User: I'd like to understand what makes a nanobody suit a YheU family protein from an unclassified Bdellovibrio. The target sequence is: MDTEKQNEVLPPIEIPRDKLSDEIIDALIEEFVLREGTDYGAQEISLDKKKEQVRKQLDREDIRIVFDFQTATPTLVTQQEFKRIFPVSNLR
The starting nanobody sequence is: QVQLQESGGGLVQAGGSLRLSCAASGYTISNSIAGWYRQAPGKEREFVAAIFNPVFTLYADSVKGRFTISRDNAKNTVYLQMNSLKPEDTAVYYCAAFRSARRRGDYWGQGTQVTVSS
How does this starting design sit on the target?

Expert: Residues are numbered sequentially along each chain as shown, not by an antibody scheme. Both the poses and the binding calls here come from structure prediction; nothing has been measured.

In the model, the nanobody covers a largely nonpolar patch built from a target helix (Lys19 to Leu28), strand residues Phe67 and Ala72 to Pro74, and nearby loops. Three binder loops, CDR1, CDR2 and CDR3, do much of the work. In CDR1, Asn31 lies against the target's Glu23, and Ile33 against Leu20 and Pro74. In CDR2, Phe52 meets Ile15, Leu20 and Phe67, Phe56 covers Ile15, Pro16 and Lys19, Leu58 reaches Ile13 and Phe69, and Asn53 hydrogen-bonds to the backbone of Lys19. From the framework, Tyr37 touches Ala72 and Phe47 touches Phe69. CDR3 adds only weak or scattered contacts.

User: Take two changes together, Phe56Asp in CDR2 and Phe98Tyr in CDR3. Phe56 covers the target's Ile15, Pro16 and Lys19, while Phe98 only grazes Ala72. Would you label this mutant a gain, a loss, or neutral for predicted binding?

Expert: Loss, by prediction. The model finds no pose it can trust, so there are no new contacts to read. Swapping a nonpolar ring for a charged side chain beside Ile15 and Pro16 is a likely problem, but the pair can't be separated. The parent sequence stays as it was.

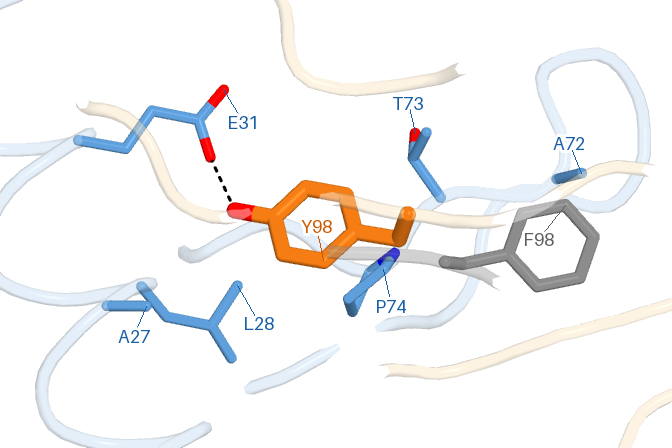
Phe98Tyr, with the old side chain in gray, the new one in orange and target residues, including Ala72, Thr73 and Pro74, in blue. In every panel, a dashed line is a polar contact in that particular model; the text goes by what most predictions agree on, which may be fewer bonds.

User: Next, Asn53Ser in CDR2 with Asp106Thr in CDR3. Asn53 hydrogen-bonds to the backbone of the target's Lys19, and Asp106 makes slight contact with Thr71 and Thr73. Does this mutant hold on to the target more tightly?

Expert: Seemingly yes, and the predicted improvement is large. Ser53 keeps the bond to the Lys19 backbone, and Thr106 gains one to the backbone of Ala72. A likely reason is that a small, uncharged side chain suits this strand better than an acid with no positive partner, though the changes were made together. This mutant becomes the parent sequence.

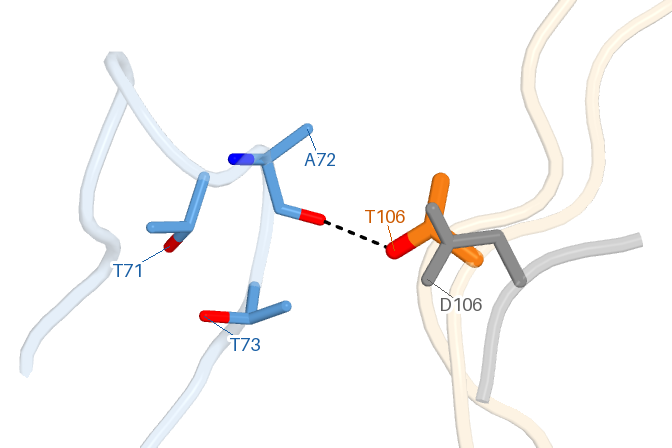
Asp106Thr beside the target's Thr71, Ala72 and Thr73.

User: On that new parent sequence, consider Phe56Asn in CDR2 and Ala101Val in CDR3. Phe56 still covers the target's Ile15, Pro16 and Lys19, and Ala101 rests on Glu23. Is this a favourable change for binding?

Expert: No, it is predicted to be unfavourable. Asn56 keeps only Lys19, Val101 has no lasting contact with the target, and Ser53 loses its bond to the Lys19 backbone. Asn is smaller and more polar than Phe, which probably leaves Ile15 and Pro16 poorly covered. The parent sequence is unchanged.

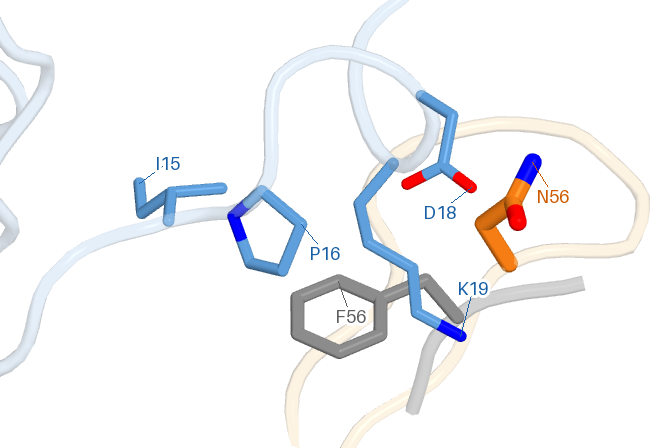
Phe56Asn near the target's Ile15, Pro16 and Lys19.

User: Now Val55Asp in CDR2 and Arg99Leu in CDR3. Val55 only brushes the target's Lys19, whereas Arg99 forms a salt bridge with Glu31 and lies on Pro74. Gain, loss, or neutral?

Expert: Gain, a clear one by prediction. Asp55 forms a salt bridge with Lys19, as opposite charges would favour. Leu99 has no steady contact, so Arg99's salt bridge is given up. Elsewhere, Asn31 now meets Ser21, Phe98 meets Thr73 and Ser100 meets Ile24. The two changes aren't separated, but both carry forward in the new parent sequence.

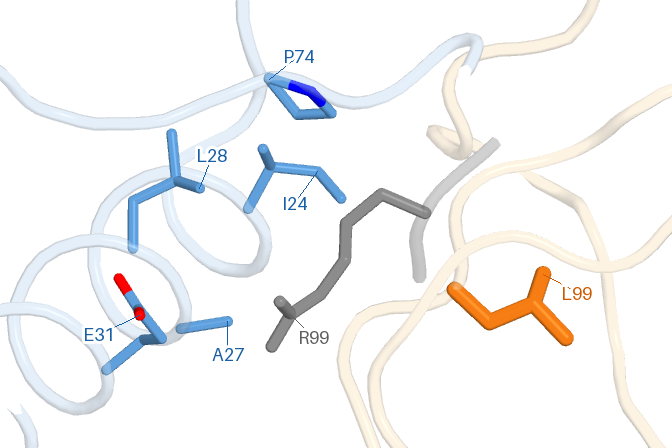
Arg99Leu in the region of the target's Glu31 and Pro74.

User: Staying in CDR3, what about Arg104Phe with Thr106Asn? Arg104 rests on the target's Ala27. Thr106 hydrogen-bonds to the backbone of Ala72, packs against that residue and also hydrogen-bonds to Thr73. Does this mutant grip more tightly?

Expert: Seemingly not; its predicted grip loosens. Phe104 moves to Glu31, and Asn106 hydrogen-bonds to the backbones of Thr71 and Ala72 but no longer packs against Ala72. Losing that snug contact may cost more than the extra polar bond returns, though Phe104 could contribute too. The parent sequence stays.

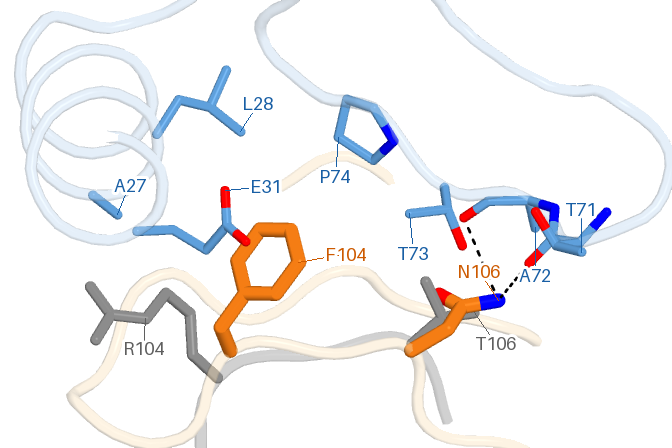
Arg104Phe and Thr106Asn, with the target's Ala27, Glu31, Ala72 and Thr73 among the residues drawn.

User: Then Phe98Leu and Ser100Leu, both in CDR3. In the parent sequence, Phe98 spans the target's Ile24, Leu28, Thr73 and Pro74, and Ser100 touches Ile24. Is this a favourable change?

Expert: No, unfavourable in the prediction. Leu98 keeps Thr73 and Pro74 but loses the helix residues, while Leu100 settles on Leu28. The whole pose shifts: Asn31 leaves Ser21, and Thr106 loses its contacts with Ala72. Leu is nonpolar but smaller than Phe, so it probably can't span the same surface. The parent sequence stands.

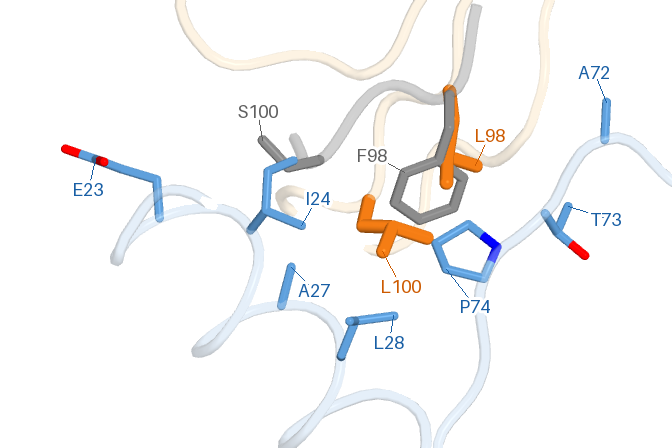
Phe98Leu and Ser100Leu against the target's Ile24, Leu28, Thr73 and Pro74.

User: Consider Asn31Thr in CDR1 and Leu58Gln in CDR2. Asn31 touches the target's Ser21 and Leu58 touches Ile13. How would you label this mutant?

Expert: Neutral, by prediction. Thr31 makes a hydrogen bond to Ser21 through its own backbone, and Gln58 reaches both Ile13 and Phe69. Ile33 also gains Phe67, Phe52 gains Ile13, and Ser53 packs on Lys19. Why these additions bring no predicted benefit isn't clear from the contacts. The parent sequence remains.

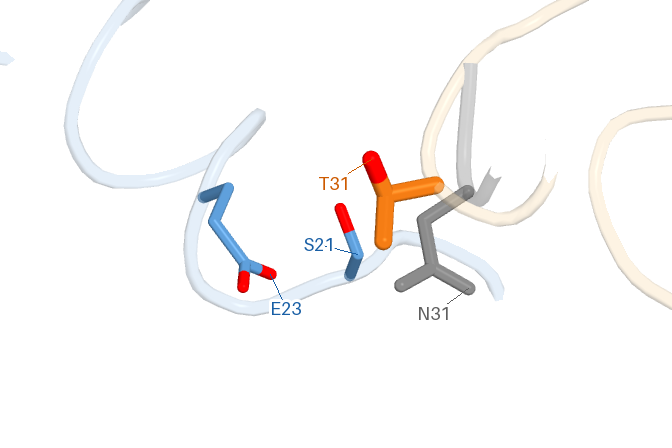
Asn31Thr near the target's Ser21 and Glu23.

User: Here is a broader set: Asn31Asp and Ile33Thr in CDR1, Phe52Ala in CDR2 and Ser100Tyr in CDR3. Asn31 touches the target's Ser21, Ile33 sits on Leu20 and Pro74, Phe52 on Ile15, Leu20 and Phe67, and Ser100 on Ile24. Does the mutant hold on more tightly?

Expert: Seemingly not; its predicted grip loosens greatly. Asp31 has no steady contact, and Thr33 and Ala52 touch the target only weakly. Tyr100 does spread over Ile24, Ala27 and Leu28, but the pose shifts. Phe47, Ala50 and Leu58 turn to Phe67, while Asp55 loses its salt bridge, Phe47 leaves Leu10, and Tyr37 loses its bond to the Phe69 backbone. Removing nonpolar bulk at 33 and 52 is a plausible cause, though four changes are mixed here. The parent sequence stays.

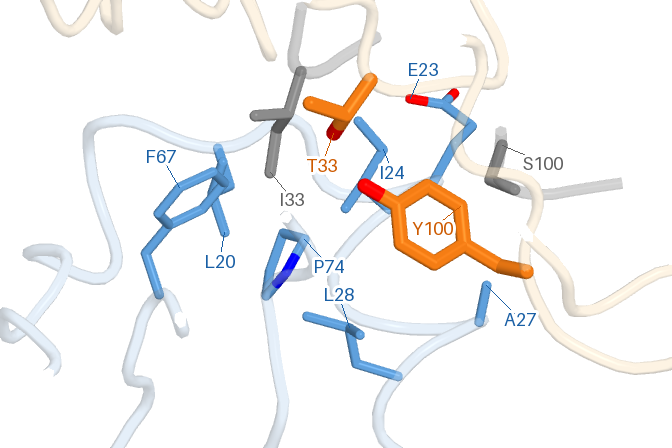
Ser100Tyr and Ile33Thr, with the target's Leu20, Ile24, Ala27, Leu28 and Pro74 among the residues drawn.

User: In CDR3 again, Ser100Asp and Arg104Tyr. Ser100 touches the target's Ile24 and Arg104 touches Ala27. Is that favourable for binding?

Expert: Neutral, neither favourable nor harmful as predicted. Asp100 sits against Glu23, while Tyr104 meets Glu31 and hydrogen-bonds to the backbone of Pro74. Ala101 also picks up Ala27. Perhaps placing like charges together at Asp100 and Glu23 offsets the new bond. The parent sequence is kept.

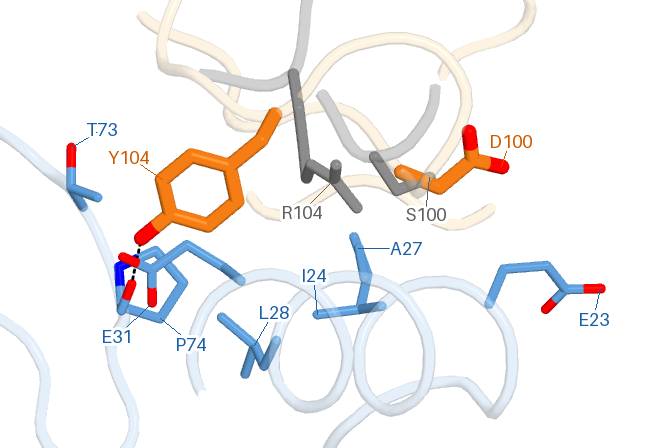
Ser100Asp and Arg104Tyr, with the target's Glu23, Ala27, Glu31 and Pro74 among the residues drawn.

User: Another set: Ile33Val in CDR1, Phe56Tyr and Leu58Met in CDR2, and Thr106Gln in CDR3. Ile33 sits on the target's Leu20 and Pro74, Phe56 on Ile15, Pro16 and Lys19, and Leu58 on Ile13. Thr106 holds Ala72 and Thr73. Gain, loss, or neutral?

Expert: Loss, by prediction. Tyr56 keeps all of Phe56's contacts, and Met58 adds Phe69 to Ile13. Val33, however, moves to Phe67, and Gln106 bonds to and packs on Thr71 instead of Ala72 and Thr73. The longer Gln probably fits less well than compact Thr, but the other changes can't be cleared. The parent sequence stays.

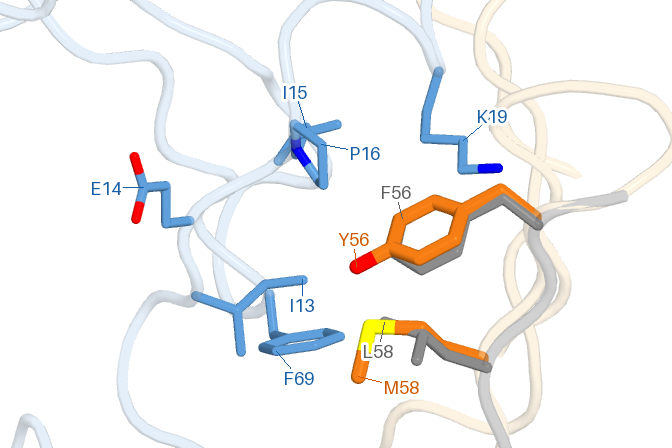
Phe56Tyr and Leu58Met around the target's Ile13, Ile15, Pro16, Lys19 and Phe69.

User: How about Ile33Val in CDR1, Ser53Lys and Phe56His in CDR2, and Ser100Val in CDR3? The old residues touch, in turn, the target's Leu20 and Pro74; the Lys19 backbone; Ile15, Pro16 and Lys19; and Ile24. Does this mutant hold on more tightly?

Expert: Seemingly not; its predicted grip stays similar. Val33 turns to Phe67, and His56 keeps only Lys19. Lys53 makes a backbone-to-backbone hydrogen bond with Lys19 and packs on Lys19, Leu20 and Ser21, while Val100 covers Glu23, Ile24 and Ala27. Asp55 loses its salt bridge. The added contacts may balance those lost. The parent sequence remains.

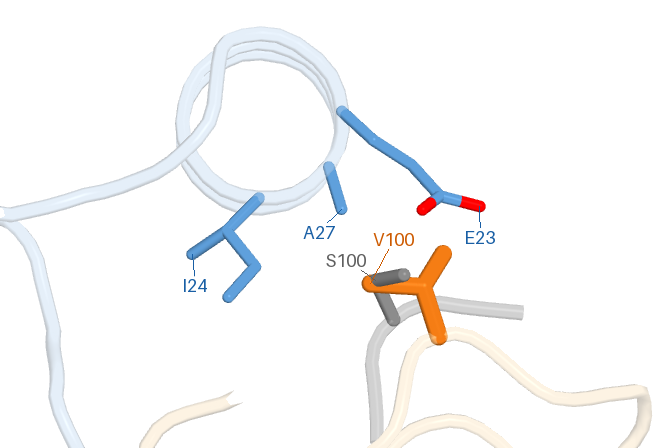
Ser100Val beside the target's Glu23, Ile24 and Ala27.

User: Phe56Ser in CDR2 and Phe98Leu in CDR3 come next. Phe56 covers the target's Ile15, Pro16 and Lys19; Phe98 covers Ile24, Leu28, Thr73 and Pro74. Is this a favourable change?

Expert: No, strongly unfavourable in the prediction. No reliable pose emerges, so the new contacts can't be described. The mutant shrinks two large nonpolar side chains at once, which probably strips away much of the contact surface. The parent sequence is unchanged.

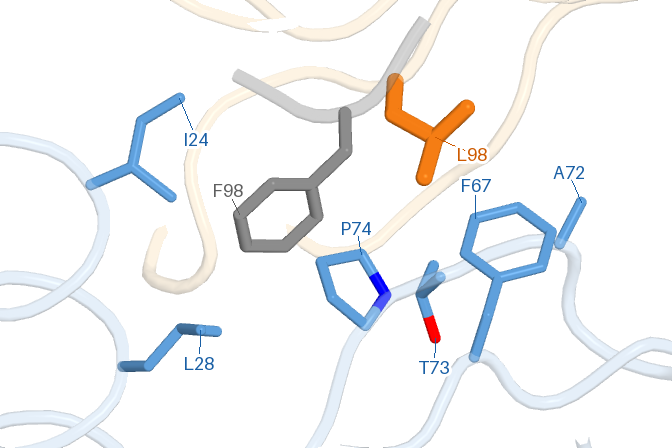
Phe98Leu near the target's Ile24, Leu28, Thr73 and Pro74.

User: What of Asp55Glu in CDR2 with Phe98Val in CDR3? Asp55 has its salt bridge with the target's Lys19, and Phe98 spans Ile24, Leu28, Thr73 and Pro74. How would you label it?

Expert: Loss, by prediction. Glu55 carries the same charge but has no steady contact, Val98 keeps only Pro74, and Phe56 loses Ile15. Val is much smaller than Phe, and the longer Glu may not suit the spot near Lys19. Their shares can't be divided. The parent sequence stays.

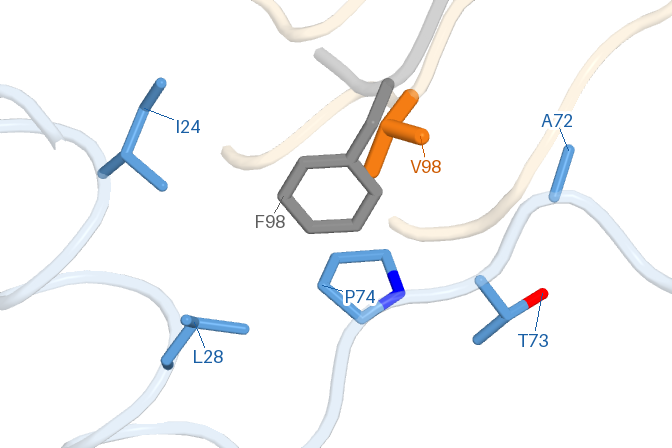
Phe98Val, with the target's Ile24, Leu28, Thr73 and Pro74 among the residues drawn.

User: Now Phe56Leu in CDR2 and Phe98Leu in CDR3, from the same contacts: the target's Ile15, Pro16 and Lys19 for Phe56, and Ile24, Leu28, Thr73 and Pro74 for Phe98. Does the mutant hold on more tightly?

Expert: Seemingly not; its grip is predicted to loosen greatly. Leu56 keeps only Lys19 and Leu98 only Pro74. The pose shifts, and Asn31 loses Ser21, Ser100 loses Ile24 and Thr106 loses its bond to Thr73. Both replacements are nonpolar, so the smaller size and missing ring are the likelier problem. The parent sequence remains.

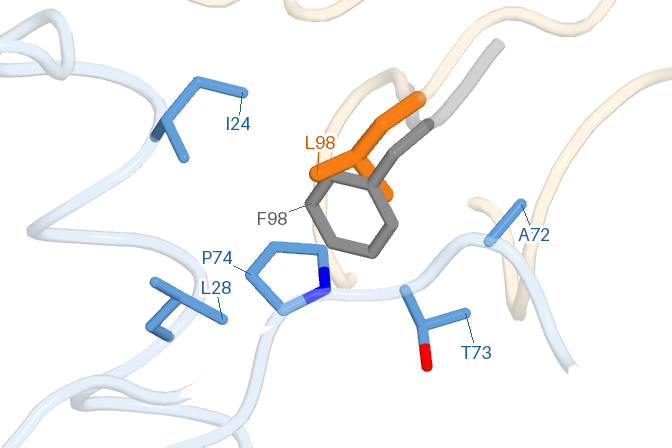
Phe98Leu beside the target's Ile24, Leu28, Thr73 and Pro74.

User: In CDR3, try Phe98Trp and Thr106Val. Phe98 has the same four target contacts, and Thr106 packs on Ala72 and hydrogen-bonds to the Ala72 backbone and to Thr73. Is this favourable?

Expert: Neutral, neither favourable nor harmful in the prediction. Trp98 keeps Leu28, Thr73 and Pro74 but not Ile24. Val106 gives up the hydrogen bonds yet still packs on Ala72 and Thr73, while Asn31 loses Ser21. A large aromatic at 98 and a compact side chain at 106 may preserve enough contact. The parent sequence stays.

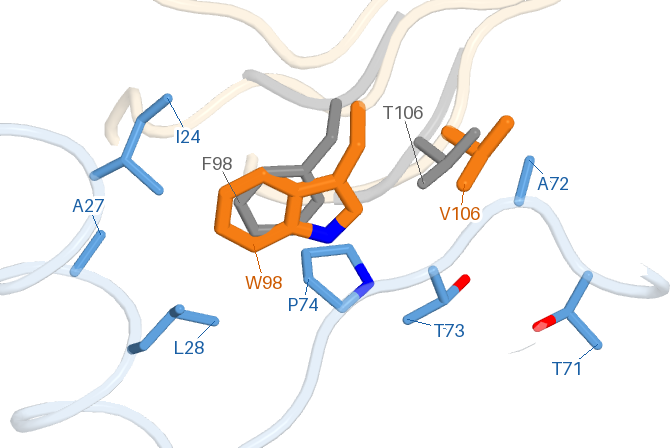
Phe98Trp and Thr106Val, with the target's Leu28, Ala72, Thr73 and Pro74 among the residues drawn.

User: Two neighbours in CDR2: Phe52Tyr and Ser53Thr. Phe52 sits among the target's Ile15, Leu20 and Phe67, and Ser53 hydrogen-bonds to the Lys19 backbone. Gain, loss, or neutral?

Expert: Loss, and a large one by prediction. Tyr52 keeps Ile15 and Phe67 but not Leu20, and Thr53 makes only faint contact with Lys19. Asn31 loses Ser21, Asp55 its salt bridge and Phe56 its hold on Ile15. Tyr's added hydroxyl may sit poorly in nonpolar surroundings, though Thr53 may share the blame. The parent sequence is kept.

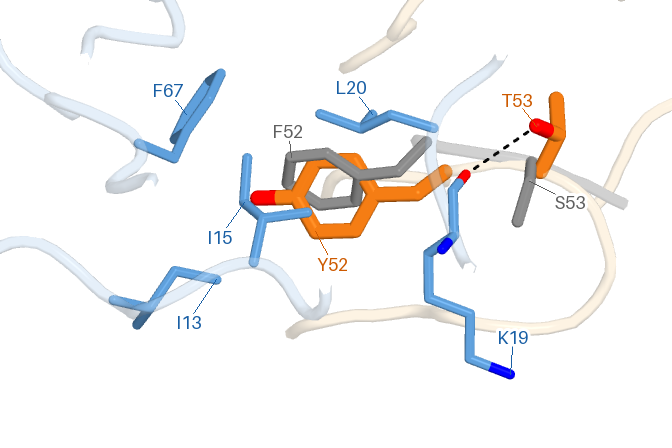
Phe52Tyr and Ser53Thr around the target's Ile15, Lys19, Leu20 and Phe67.

User: Consider Asn31Thr in CDR1, Leu58Gln in CDR2, and Ser100Ala and Arg104Pro in CDR3. The old residues touch the target's Ser21, Ile13, Ile24 and Ala27 respectively. Does this mutant hold on more tightly?

Expert: Seemingly yes, by a clear predicted margin. Thr31 packs on Ser21 and hydrogen-bonds to Glu23, Gln58 reaches Ile13 and Phe69, Ala100 rests on Glu23, and Pro104 stays on Ala27. Ile33 adds Phe67, Phe52 adds Ile13, and Ser53 packs on Lys19 but loses its bond to that backbone. Since Asn31Thr and Leu58Gln alone were predicted neutral, the gain seems to depend on Ser100Ala, Arg104Pro or the full combination. This mutant becomes the parent sequence.

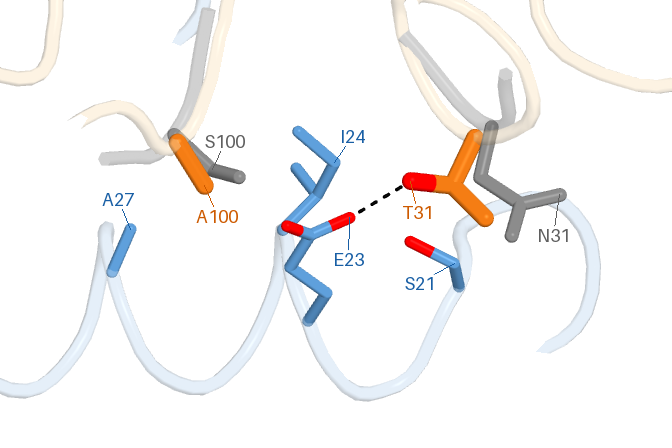
Asn31Thr and Ser100Ala near the target's Ser21, Glu23, Ile24 and Ala27.

User: On this parent sequence, what about Thr28Ser and Ile29Leu in CDR1? Neither old residue has steady contact with the target. Is it a favourable change?

Expert: Neutral, neither favourable nor harmful as predicted. Ser28 and Leu29 have no steady contact either. These are mild swaps away from the interface, which probably explains the result. The parent sequence stays.

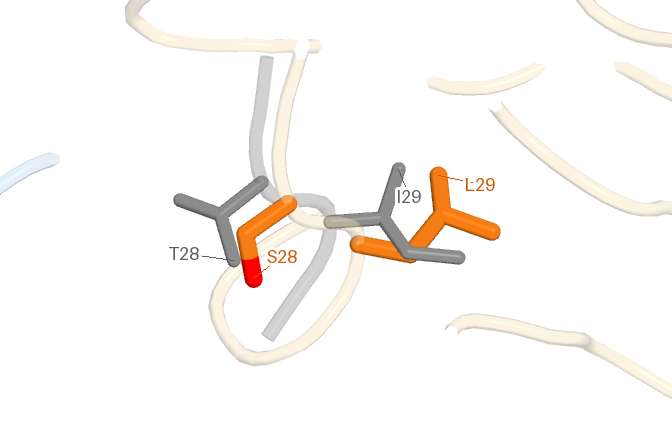
Thr28Ser and Ile29Leu, with no target residue close enough to be drawn.

User: And Pro54Glu and Thr57Leu in CDR2 with Ala101Thr and Arg102Asp in CDR3? None of the four old residues steadily touches the target in this parent sequence. How would you label the mutant?

Expert: Neutral, by prediction. None of the new side chains gains steady contact. Even the changes in charge seem to matter little, probably because they lie away from the target. The parent sequence is kept.

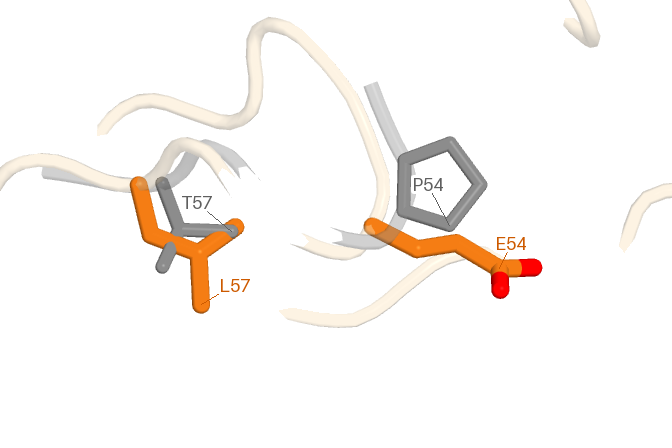
Pro54Glu and Thr57Leu, with no target residue close enough to be drawn.

User: Which design is the overall best, then?

Expert: It is the parent sequence that includes Asn31Thr, Asn53Ser, Val55Asp, Leu58Gln, Arg99Leu, Ser100Ala, Arg104Pro and Asp106Thr. It is predicted to bind far better than the start, with a confident modelled interface. Its sequence is: QVQLQESGGGLVQAGGSLRLSCAASGYTISTSIAGWYRQAPGKEREFVAAIFSPDFTQYADSVKGRFTISRDNAKNTVYLQMNSLKPEDTAVYYCAAFLAARRPGTYWGQGTQVTVSS

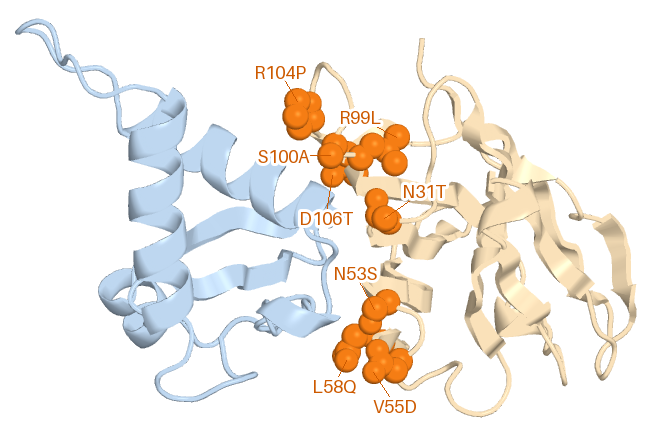
The whole final complex, with the target in pale blue, the binder in pale orange and the side chains that differ from the start as orange spheres.

User: What does this target want from a binder?

Expert: The predictions favor broad, nonpolar side chains at the core. Phe52 fits among the target's Ile13, Ile15, Leu20 and Phe67; mutants with Ala or Tyr there fare far worse. Phe56 covers Ile15, Pro16 and Lys19; Asp, Asn, Ser, Leu and Tyr all appear in losing mutants, while His appears in a neutral one. Phe98 bridges Ile24, Leu28, Thr73 and Pro74; Trp appears in a neutral mutant, but Leu, Val and Tyr only in losing ones. Other changes accompany each of these, so the pattern is stronger than any single case.

Around that core, small polar or charged groups help. Thr106 suits Ala72 and Thr73: Val seems tolerated, while mutants with Asn or Gln, which leave Ala72's side, do worse. Asp55 can pair with Lys19, though one neutral mutant lacks that salt bridge, so it may not be essential. Thr31 can reach Ser21 and Glu23, Gln58 can reach Ile13 and Phe69, and Ala100 and Pro104 fit the final combination.

The main things to avoid are shrinking the large aromatics and putting polar groups into the nonpolar patch. Positions 28, 29, 54, 57, 101 and 102 look more permissive in the final design, and the changes tried there bring no predicted gain.